User: What is the starting design, and how does it sit on its target?

Expert: It is an antibody Fv directed at a cupin type-2 domain-containing protein from a Poribacteria bacterium. Every structure and effect described here is computed, and none comes from a binding measurement.

Target sequence: MTFGTVYINPGQANPRHMHPNCEEIIYILSGRCDHQLGDEWHALEAGMMLRIPRGVDHCARNTGWDAVRMIIAYSAPDRETIFYDD

Starting design: VH: QVQLQQSGPGLVKPSQTLSLTCGISGDSVSNTAASWNWLRQSPSRGLEWLGRTLYQSQWINDYAVSMKSRITINPDTSRNQFSLQLNSVTPEDTAVYYCARRSLIIDVKNPKDPVVWGRGTLVTVSS VL: QSVLTQPPSASGTPGQRVTISCSGSSSNDGDLLANWYQQVPGKPPKLLIYYGNFRLSGVSDRFSGSKSGTSASLAISGLQSEDEADYYCEAHDVSNNVHVFGGGTKLTVL

Folding the sequences together gives this model.
């Protein structure tokens, strides 16, 4: 298991990617973002969670004015990552 | 360029320990973006993954379920290599043994060889 | 432990499209994300497709991978004589934290 935090500045996004060997859970501590999950987009704000199934491409975009802080958990200690061509 | 150099004896007697070594050039065995794997291939069993070692804040070892009782894979950071020990071998352990580097991180636009193989070592278990 | 099943052989004539299947025996969460290897006799396997449908740079676009539930497929279009080889699928068995190979498919170009 891997546990950590993510910080995204206003106007920033993390690269689109997927994890072939683990699932991910995110929990929004503060701020809000638009989170891609495959072909879907989810508006997330503090107190909300999202489960990202294994192998599903995703990214988080901070379209707001405040930093987004989130807790992340991965089901594996040896997370693999595939970054897409964007 | 990452290259893998295999070494070890090609003939092992039954009940003894098979020992192989894989030297690494162009990368470090402690690189957190890679795992270091042993596999084997025989006509009767095909291609089999045996196990791996990798470094993620600590050394992690994973072994095939059928091999757990007999197998050890060890990294050696000072020599930049990793080894395979397989105890109590039988003729069914006769195979071509491969070491391989697997990338944990792949950038689709510019992937470095996600799996780099050694050339293979035929190990025969026979009296 | 998961088992990956491939047909033991496949064949086609030059110019044809051939598919090789790979199916799992147990459910994992999500699709089967298979790696596909080509092996010419006397050489180590060579990766063609990784994690379902990503084609490695330098691999002909005649090779493609697809995935659906517990099944994965390798397709070879415009079949050529040099495509004659053994083909293996491989996947991470996440439940047991191991890697598993299929039994291999011997492709013959007629």
């Amino acid at each position: 298991m891997t546990f950590g935090t993510v910080y995204i500045n206003p106007g920033q996004a993390n690269p689109r990617h997927m994890h072939p060997n683990c699932e991910e859970i995110i929990y929004i501590l503060s701020g809000r973002c638009d989170h891609q999950l495959g072909d879907e987009w989810h508006a997330l704000e503090a107190g909300m969670m999202l489960r990202i199934p294994r192998g599903v491409d995703h990214c988080a975009r901070n379209t707001g004015w405040d930093a987004v802080r989130m807790i992340i958990a991965y089901s594996a200690p040896d997370r693999e990552t595939i970054f897409y061509d964007d | 360029q990452v290259q893998l150099q295999q070494s070890g004896p090609g003939l092992v007697k039954p009940s003894q320990t098979l020992s192989l070594t894989c030297g690494i050039s162009g990368d470090s065995v402690s690189n957190t973006a890679a795992s270091w794997n042993w596999l084997r291939q025989s006509p009767s069993r095909g291609l089999e993954w045996l196990g791996r070692t990798l470094y993620q804040s600590q050394w992690i070892n994973d072994y095939a379920v059928s091999m757990k009782s007999r197998i050890t894979i060890n990294p050696d950071t000072s020599r930049n290599q990793f080894s395979l020990q397989l105890n109590s071998v039988t003729p069914e352990d006769t195979a071509v043994y491969y070491c391989a580097r697997r990338s944990l991180i792949i950038d689709v636009k510019n992937p470095k060889d996600p799996v780099v193989w050694g050339r293979g070592t035929l190990v025969t278990v026979s009296s | 432990q998961s088992v990956l099943t491939q047909p033991p052989s496949a064949s086609g004539t030059p110019g044809q499209r051939v598919t090789i299947s790979c199916s799992g025996s147990s459910s994992n969460d999500g699709d089967l994300l298979a790696n596909w290897y080509q092996q010419v006799p006397g050489k180590p396997p060579k990766l063609l497709i990784y994690y379902g449908n990503f084609r490695l740079s330098g691999v002909s676009d005649r090779f493609s991978g697809s995935k659906s539930g517990t099944s994965a497929s390798l397709a070879i279009s415009g079949l050529q004589s040099e495509d004659e080889a053994d083909y293996y699928c491989e996947a991470h068995d996440v439940s047991n934290n191991v890697h598993v190979f299929g039994g291999g498919t011997k492709l013959t170009v007629l």

Numbering runs sequentially along each chain. Binder residues are marked VH or VL, and the others belong to the target.

CDR-H3 lies along a target strand, with VH Leu104, Ile106 and Val108 making backbone hydrogen bonds to Thr81 and Phe83. VH Arg52 forms a salt bridge with Asp78. VL Tyr51 and Phe54 cover Ile82 and its surroundings, while CDR-L1 and CDR-L3 reach Pro20, Asn21 and Arg54.

User: What does VL D31E do?

Expert: Predicted affinity is essentially unchanged. VL Asp31 in CDR-L1 hydrogen-bonds to Arg54 through its backbone, and glutamate does the same, as suits a contact that needs no particular side chain. VL Asp29 loses its own backbone bond to Arg54, at no evident cost. The starting design remains the template, the best design so far, on which each mutant is built.

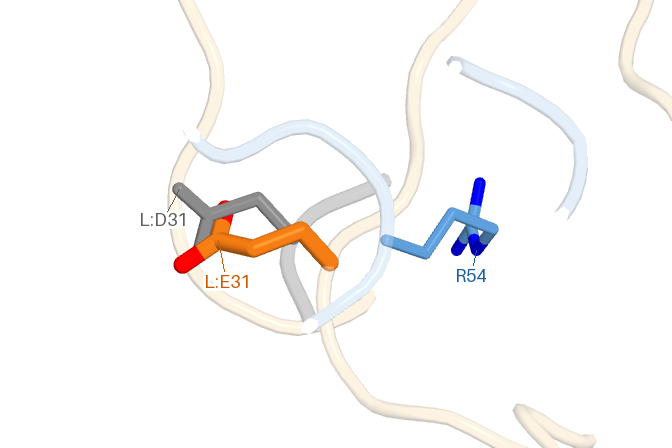
VL D31E beside target Arg54, with the old side chain gray, the new one orange and the target blue. The close-ups each come from a single predicted structure, whose polar contacts are dashed; the description keeps to bonds found in a majority of the models.

User: What about VH L104Y + VH K109N + VL G30D?

Expert: This mutant is expected to reduce affinity sharply and is dropped. In the template, VH Leu104 rests against Glu80 and bonds to the Thr81 backbone, VH Lys109 lies against Asp85, and VL Gly30 only grazes Arg54. The mutant cannot be placed reliably on the target, so its contacts are unknown, and the loss cannot be assigned to any one substitution.

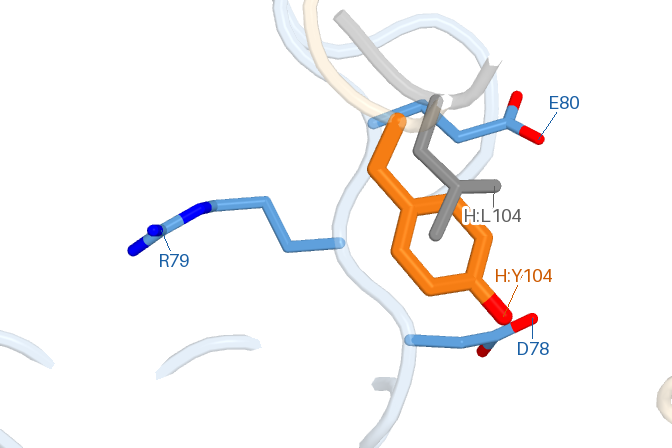
VH L104Y, one of the substitutions in this mutant, with target Asp78, Arg79 and Glu80.

User: And VH L104Y alone?

Expert: Predicted affinity is again far lower, so this substitution is enough to do the damage. The binding arrangement is once more uncertain. Leucine sits where CDR-H3 begins pairing with the target strand, and a rigid, bulky ring may not fit beside Glu80 while the backbone holds Thr81. The template keeps leucine.

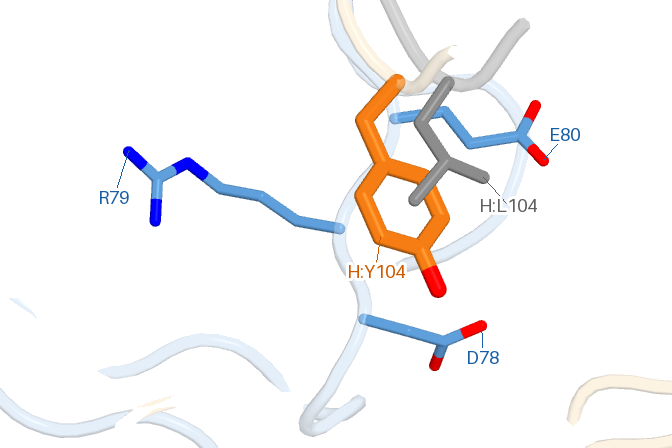
VH L104Y with target Asp78, Arg79 and Glu80.

User: How does VH D107A fare?

Expert: It is predicted to impair binding. Aspartate and alanine at this CDR-H3 position both just brush Phe83. Elsewhere, Glu80 gains a salt bridge with VH Arg102, a hydrogen bond with VL Tyr50 and closer contact with VL Tyr51. These gains do not explain the decline, and they show that added contacts need not make a better design. The substitution is not kept.

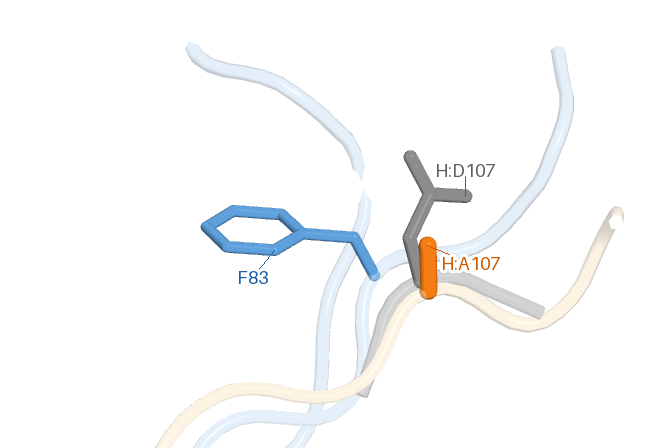
VH D107A with target Phe83.

User: What happens with VH L104F?

Expert: Predicted affinity decreases, though less steeply than with tyrosine. Leucine's contacts with Glu80 and Thr81 give way to a complex too uncertain to interpret. Phenylalanine lacks tyrosine's hydroxyl, so the aromatic ring itself is the likely shared problem. Leucine stays.

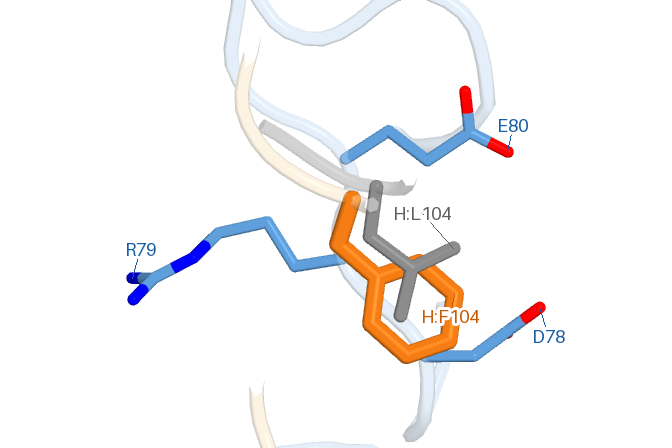
VH L104F with target Asp78, Arg79 and Glu80.

User: What is the effect of VH I60K?

Expert: Predicted affinity stays about level. VH Ile60 in CDR-H2 makes a nonpolar contact with Pro77, whereas lysine hydrogen-bonds to that residue's backbone. The trade appears even, suggesting that this position tolerates a polar side chain. The template is unchanged.

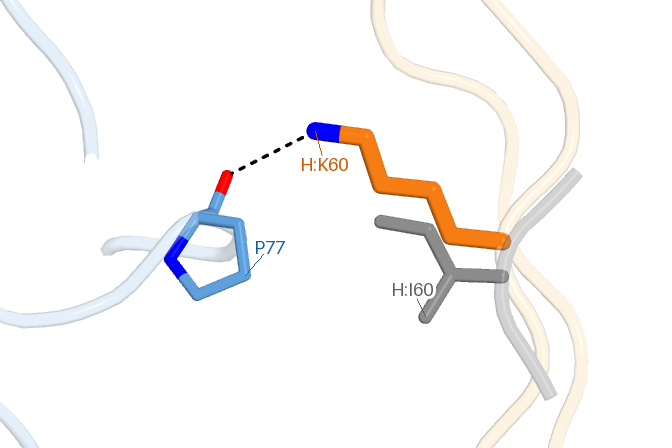
VH I60K with target Pro77.

User: And VH I106R?

Expert: This is expected to reduce affinity. Like isoleucine, arginine bonds to the backbone of Thr81 and Phe83 and lies against Ile82, and VH Arg102 gains a salt bridge with Glu80. The contacts alone give no reason for the loss. Plausibly, a charged side chain is a poorer neighbor for nonpolar Ile82, and isoleucine's branched shape better suits a strand. The template retains isoleucine.

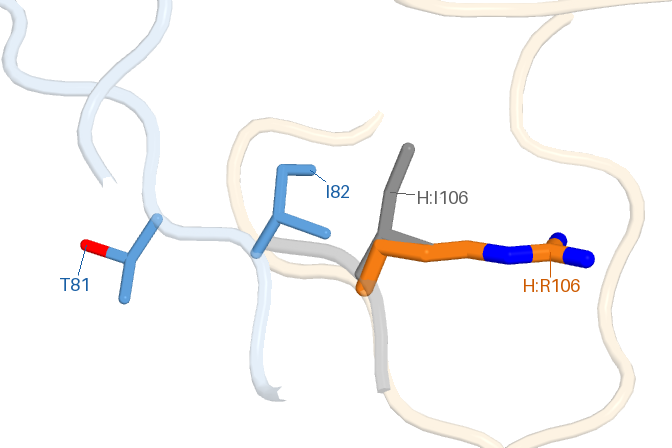
VH I106R with target Thr81 and Ile82.

User: What does VH Q56K bring?

Expert: Predicted affinity increases, and this mutant becomes the template. Glutamine and lysine at this CDR-H2 position each make only glancing contact with Pro77, so no new bond accounts for the gain. A positive charge may be favorable near acidic Asp78, but that is an inference.

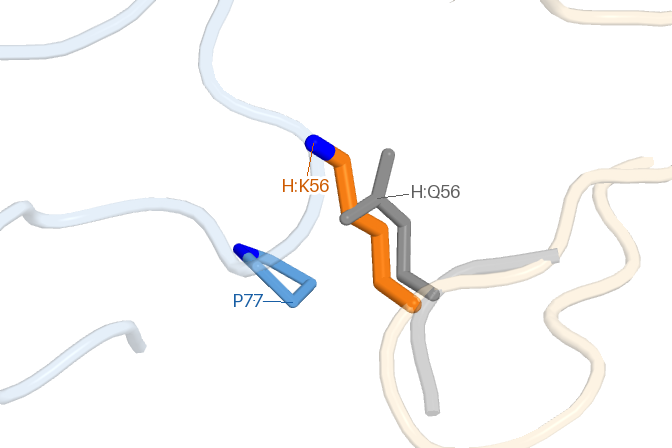
VH Q56K with target Pro77.

User: How about VH L104M + VL D31N?

Expert: The pair is predicted to improve binding, and both are carried forward. VH Met104 preserves leucine's contacts with Glu80 and Thr81 and also reaches Asp78. Its flexible chain may fit where the rings apparently do not.

VL Asp31 only skims Arg54 in the current template. Asparagine bonds to Arg54 through its backbone and also hydrogen-bonds to the arginine's own backbone. Nearby, VL Ser27 gains a hydrogen bond to Arg54, and VL Asp29 exchanges its backbone bond for a salt bridge. CDR-L1 thus holds Arg54 more fully, although the two substitutions cannot be credited separately.

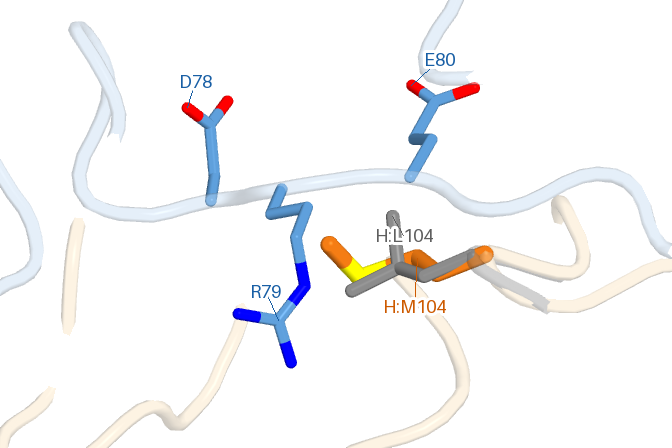
VH L104M, one of the paired substitutions, with target Asp78, Arg79 and Glu80.

User: What comes of VH I60Q + VH M104L + VH D107F?

Expert: Predicted affinity is higher, making this the new template. VH Gln60 gives up isoleucine's contact with Pro77 to lie against Asp78 and hydrogen-bond to it, and VL Asn97 also bonds to Asp78. Restoring VH Leu104 removes methionine's contact with Asp78 but preserves those with Glu80 and Thr81. VH Phe107 settles against Phe83, which aspartate hardly reaches.

An amide is a good donor for a carboxylate, and a large ring offers Phe83 a surface that neither aspartate nor alanine can. Either could contribute, but only the combination is tested.

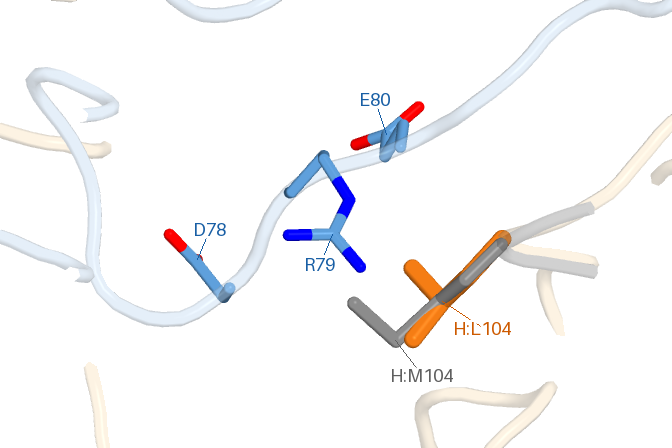
VH M104L, one of the combined substitutions, with target Asp78, Arg79 and Glu80.

User: What about VH Q58S + VH P114M?

Expert: There is no appreciable change in predicted affinity. Neither position, in CDR-H2 and CDR-H3 respectively, has lasting contact with the target before or after. VH Lys56 gains contact with Asp78, while VH Lys109 loses a salt bridge that it makes with Asp85 in the template. These shifts may offset each other, and neither substitution is adopted.

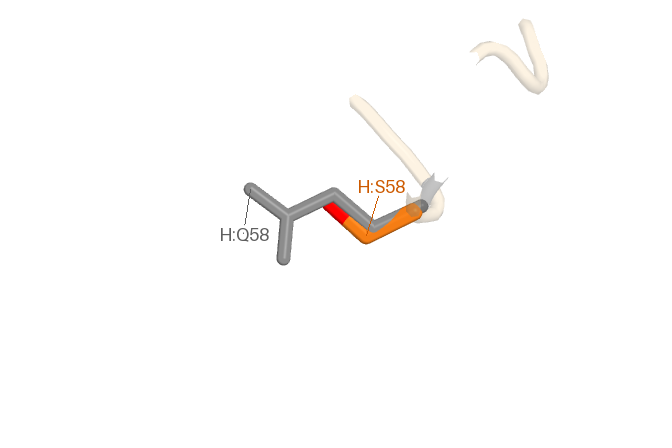
VH Q58S, with no target residue close enough to be drawn.

User: What does VH S35T do?

Expert: It is expected to reduce affinity, so serine stays. Neither side chain at this CDR-H1 position engages the target steadily, yet VH Gln60 loses its hold on Asp78, and the hydrogen bond from VL Asn97 disappears too. Threonine's extra methyl may nudge the neighboring loops out of position, which would explain an effect at a distance.

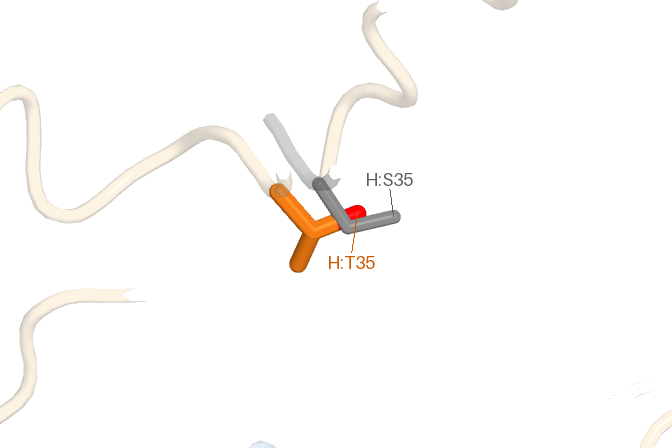
VH S35T, with no target residue near enough to show.

User: And VL S95I?

Expert: Predicted affinity is lower, and the mutant is set aside. This CDR-L3 position has no persistent target contact with either residue, but the adjacent VL Val94 loses its contact with Arg54. Replacing a small polar side chain with a branched, hydrophobic one may reshape the loop.

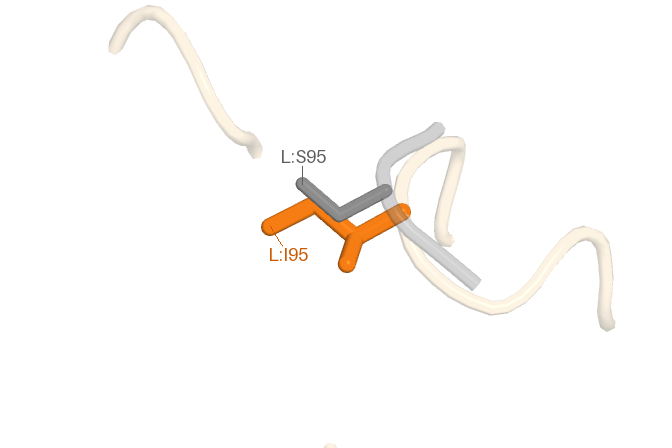
VL S95I, with no target residue within drawing range.

User: What happens with VH P114M by itself?

Expert: Binding is predicted to remain much the same. Neither proline nor methionine holds on to the target, and the contact shifts seen alongside VH Q58S do not recur. The position seems to tolerate this exchange, and the template keeps proline.

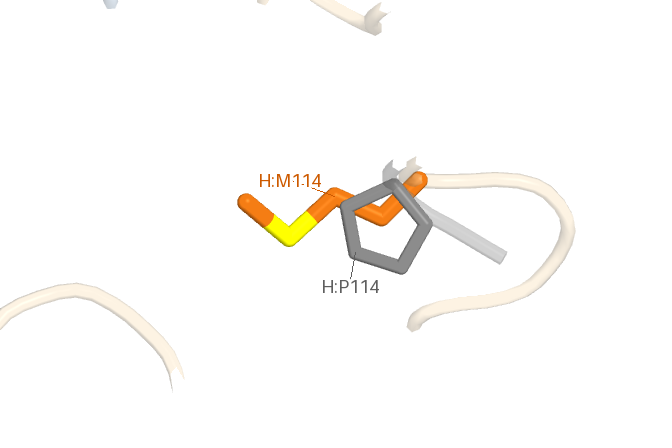
VH P114M, with no target residue close enough to appear.

User: How does VL L56A fare?

Expert: It is expected to enhance affinity and joins the template. Neither leucine nor alanine at this CDR-L2 position makes sustained contact with the target, and the only change at the interface is that VL His92 no longer rests against Asn21. The contacts do not explain the gain.

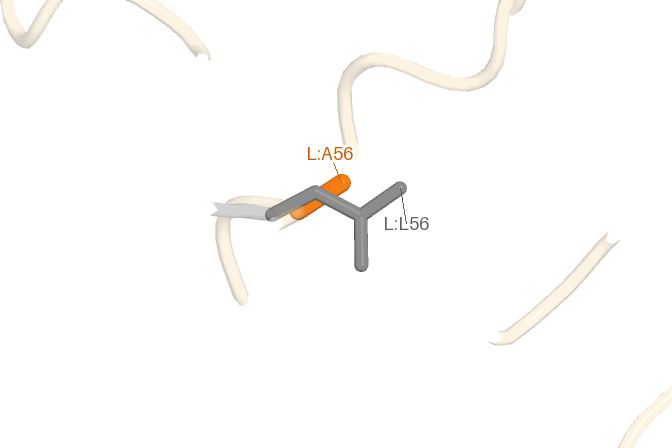
VL L56A, with no target residue nearby to draw.

User: Which design is best overall?

Expert: It is this last template, which differs from the start by VH Q56K + VH I60Q + VH D107F + VL D31N + VL L56A. Its predicted affinity is far higher than that of the starting design, and its interface is modelled with confidence.

Final design: VH: QVQLQQSGPGLVKPSQTLSLTCGISGDSVSNTAASWNWLRQSPSRGLEWLGRTLYKSQWQNDYAVSMKSRITINPDTSRNQFSLQLNSVTPEDTAVYYCARRSLIIFVKNPKDPVVWGRGTLVTVSS VL: QSVLTQPPSASGTPGQRVTISCSGSSSNDGNLLANWYQQVPGKPPKLLIYYGNFRASGVSDRFSGSKSGTSASLAISGLQSEDEADYYCEAHDVSNNVHVFGGGTKLTVL

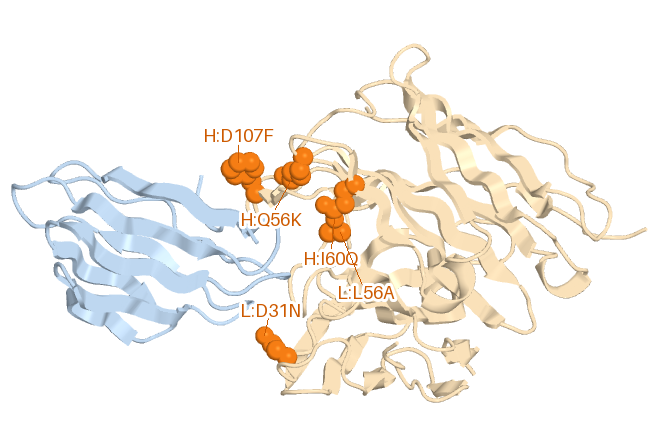
The whole final complex, with the target pale blue, the binder pale orange and the side chains that differ from the start as orange spheres.

User: What does this target want from a binder?

Expert: The predictions favor a CDR-H3 that pairs backbone to backbone with Thr81 and Phe83. That stretch does well with leucine or methionine at VH 104, isoleucine at VH 106 against Ile82 and, in the best design, phenylalanine at VH 107 against Phe83. VL Tyr51 and Phe54 add aromatic cover over Pro20, Ile82 and Tyr84.

Around this core, the favored designs give charged target residues complementary partners. Asp78 takes VH Arg52, VH Gln60 and VL Asn97, with lysine preferred to glutamine nearby at VH 56. Asp85 takes VH Lys109, and Arg54 takes VL Ser27, Asp29 and Asn31. Alanine is preferred to leucine at VL 56, for reasons that remain unclear.

The predictions argue against aromatic rings at VH 104, arginine at VH 106 and alanine at VH 107. They also disfavor the bulkier, branched replacements tried for the serines at VH 35 and VL 95, which appear to support the interface without touching the target.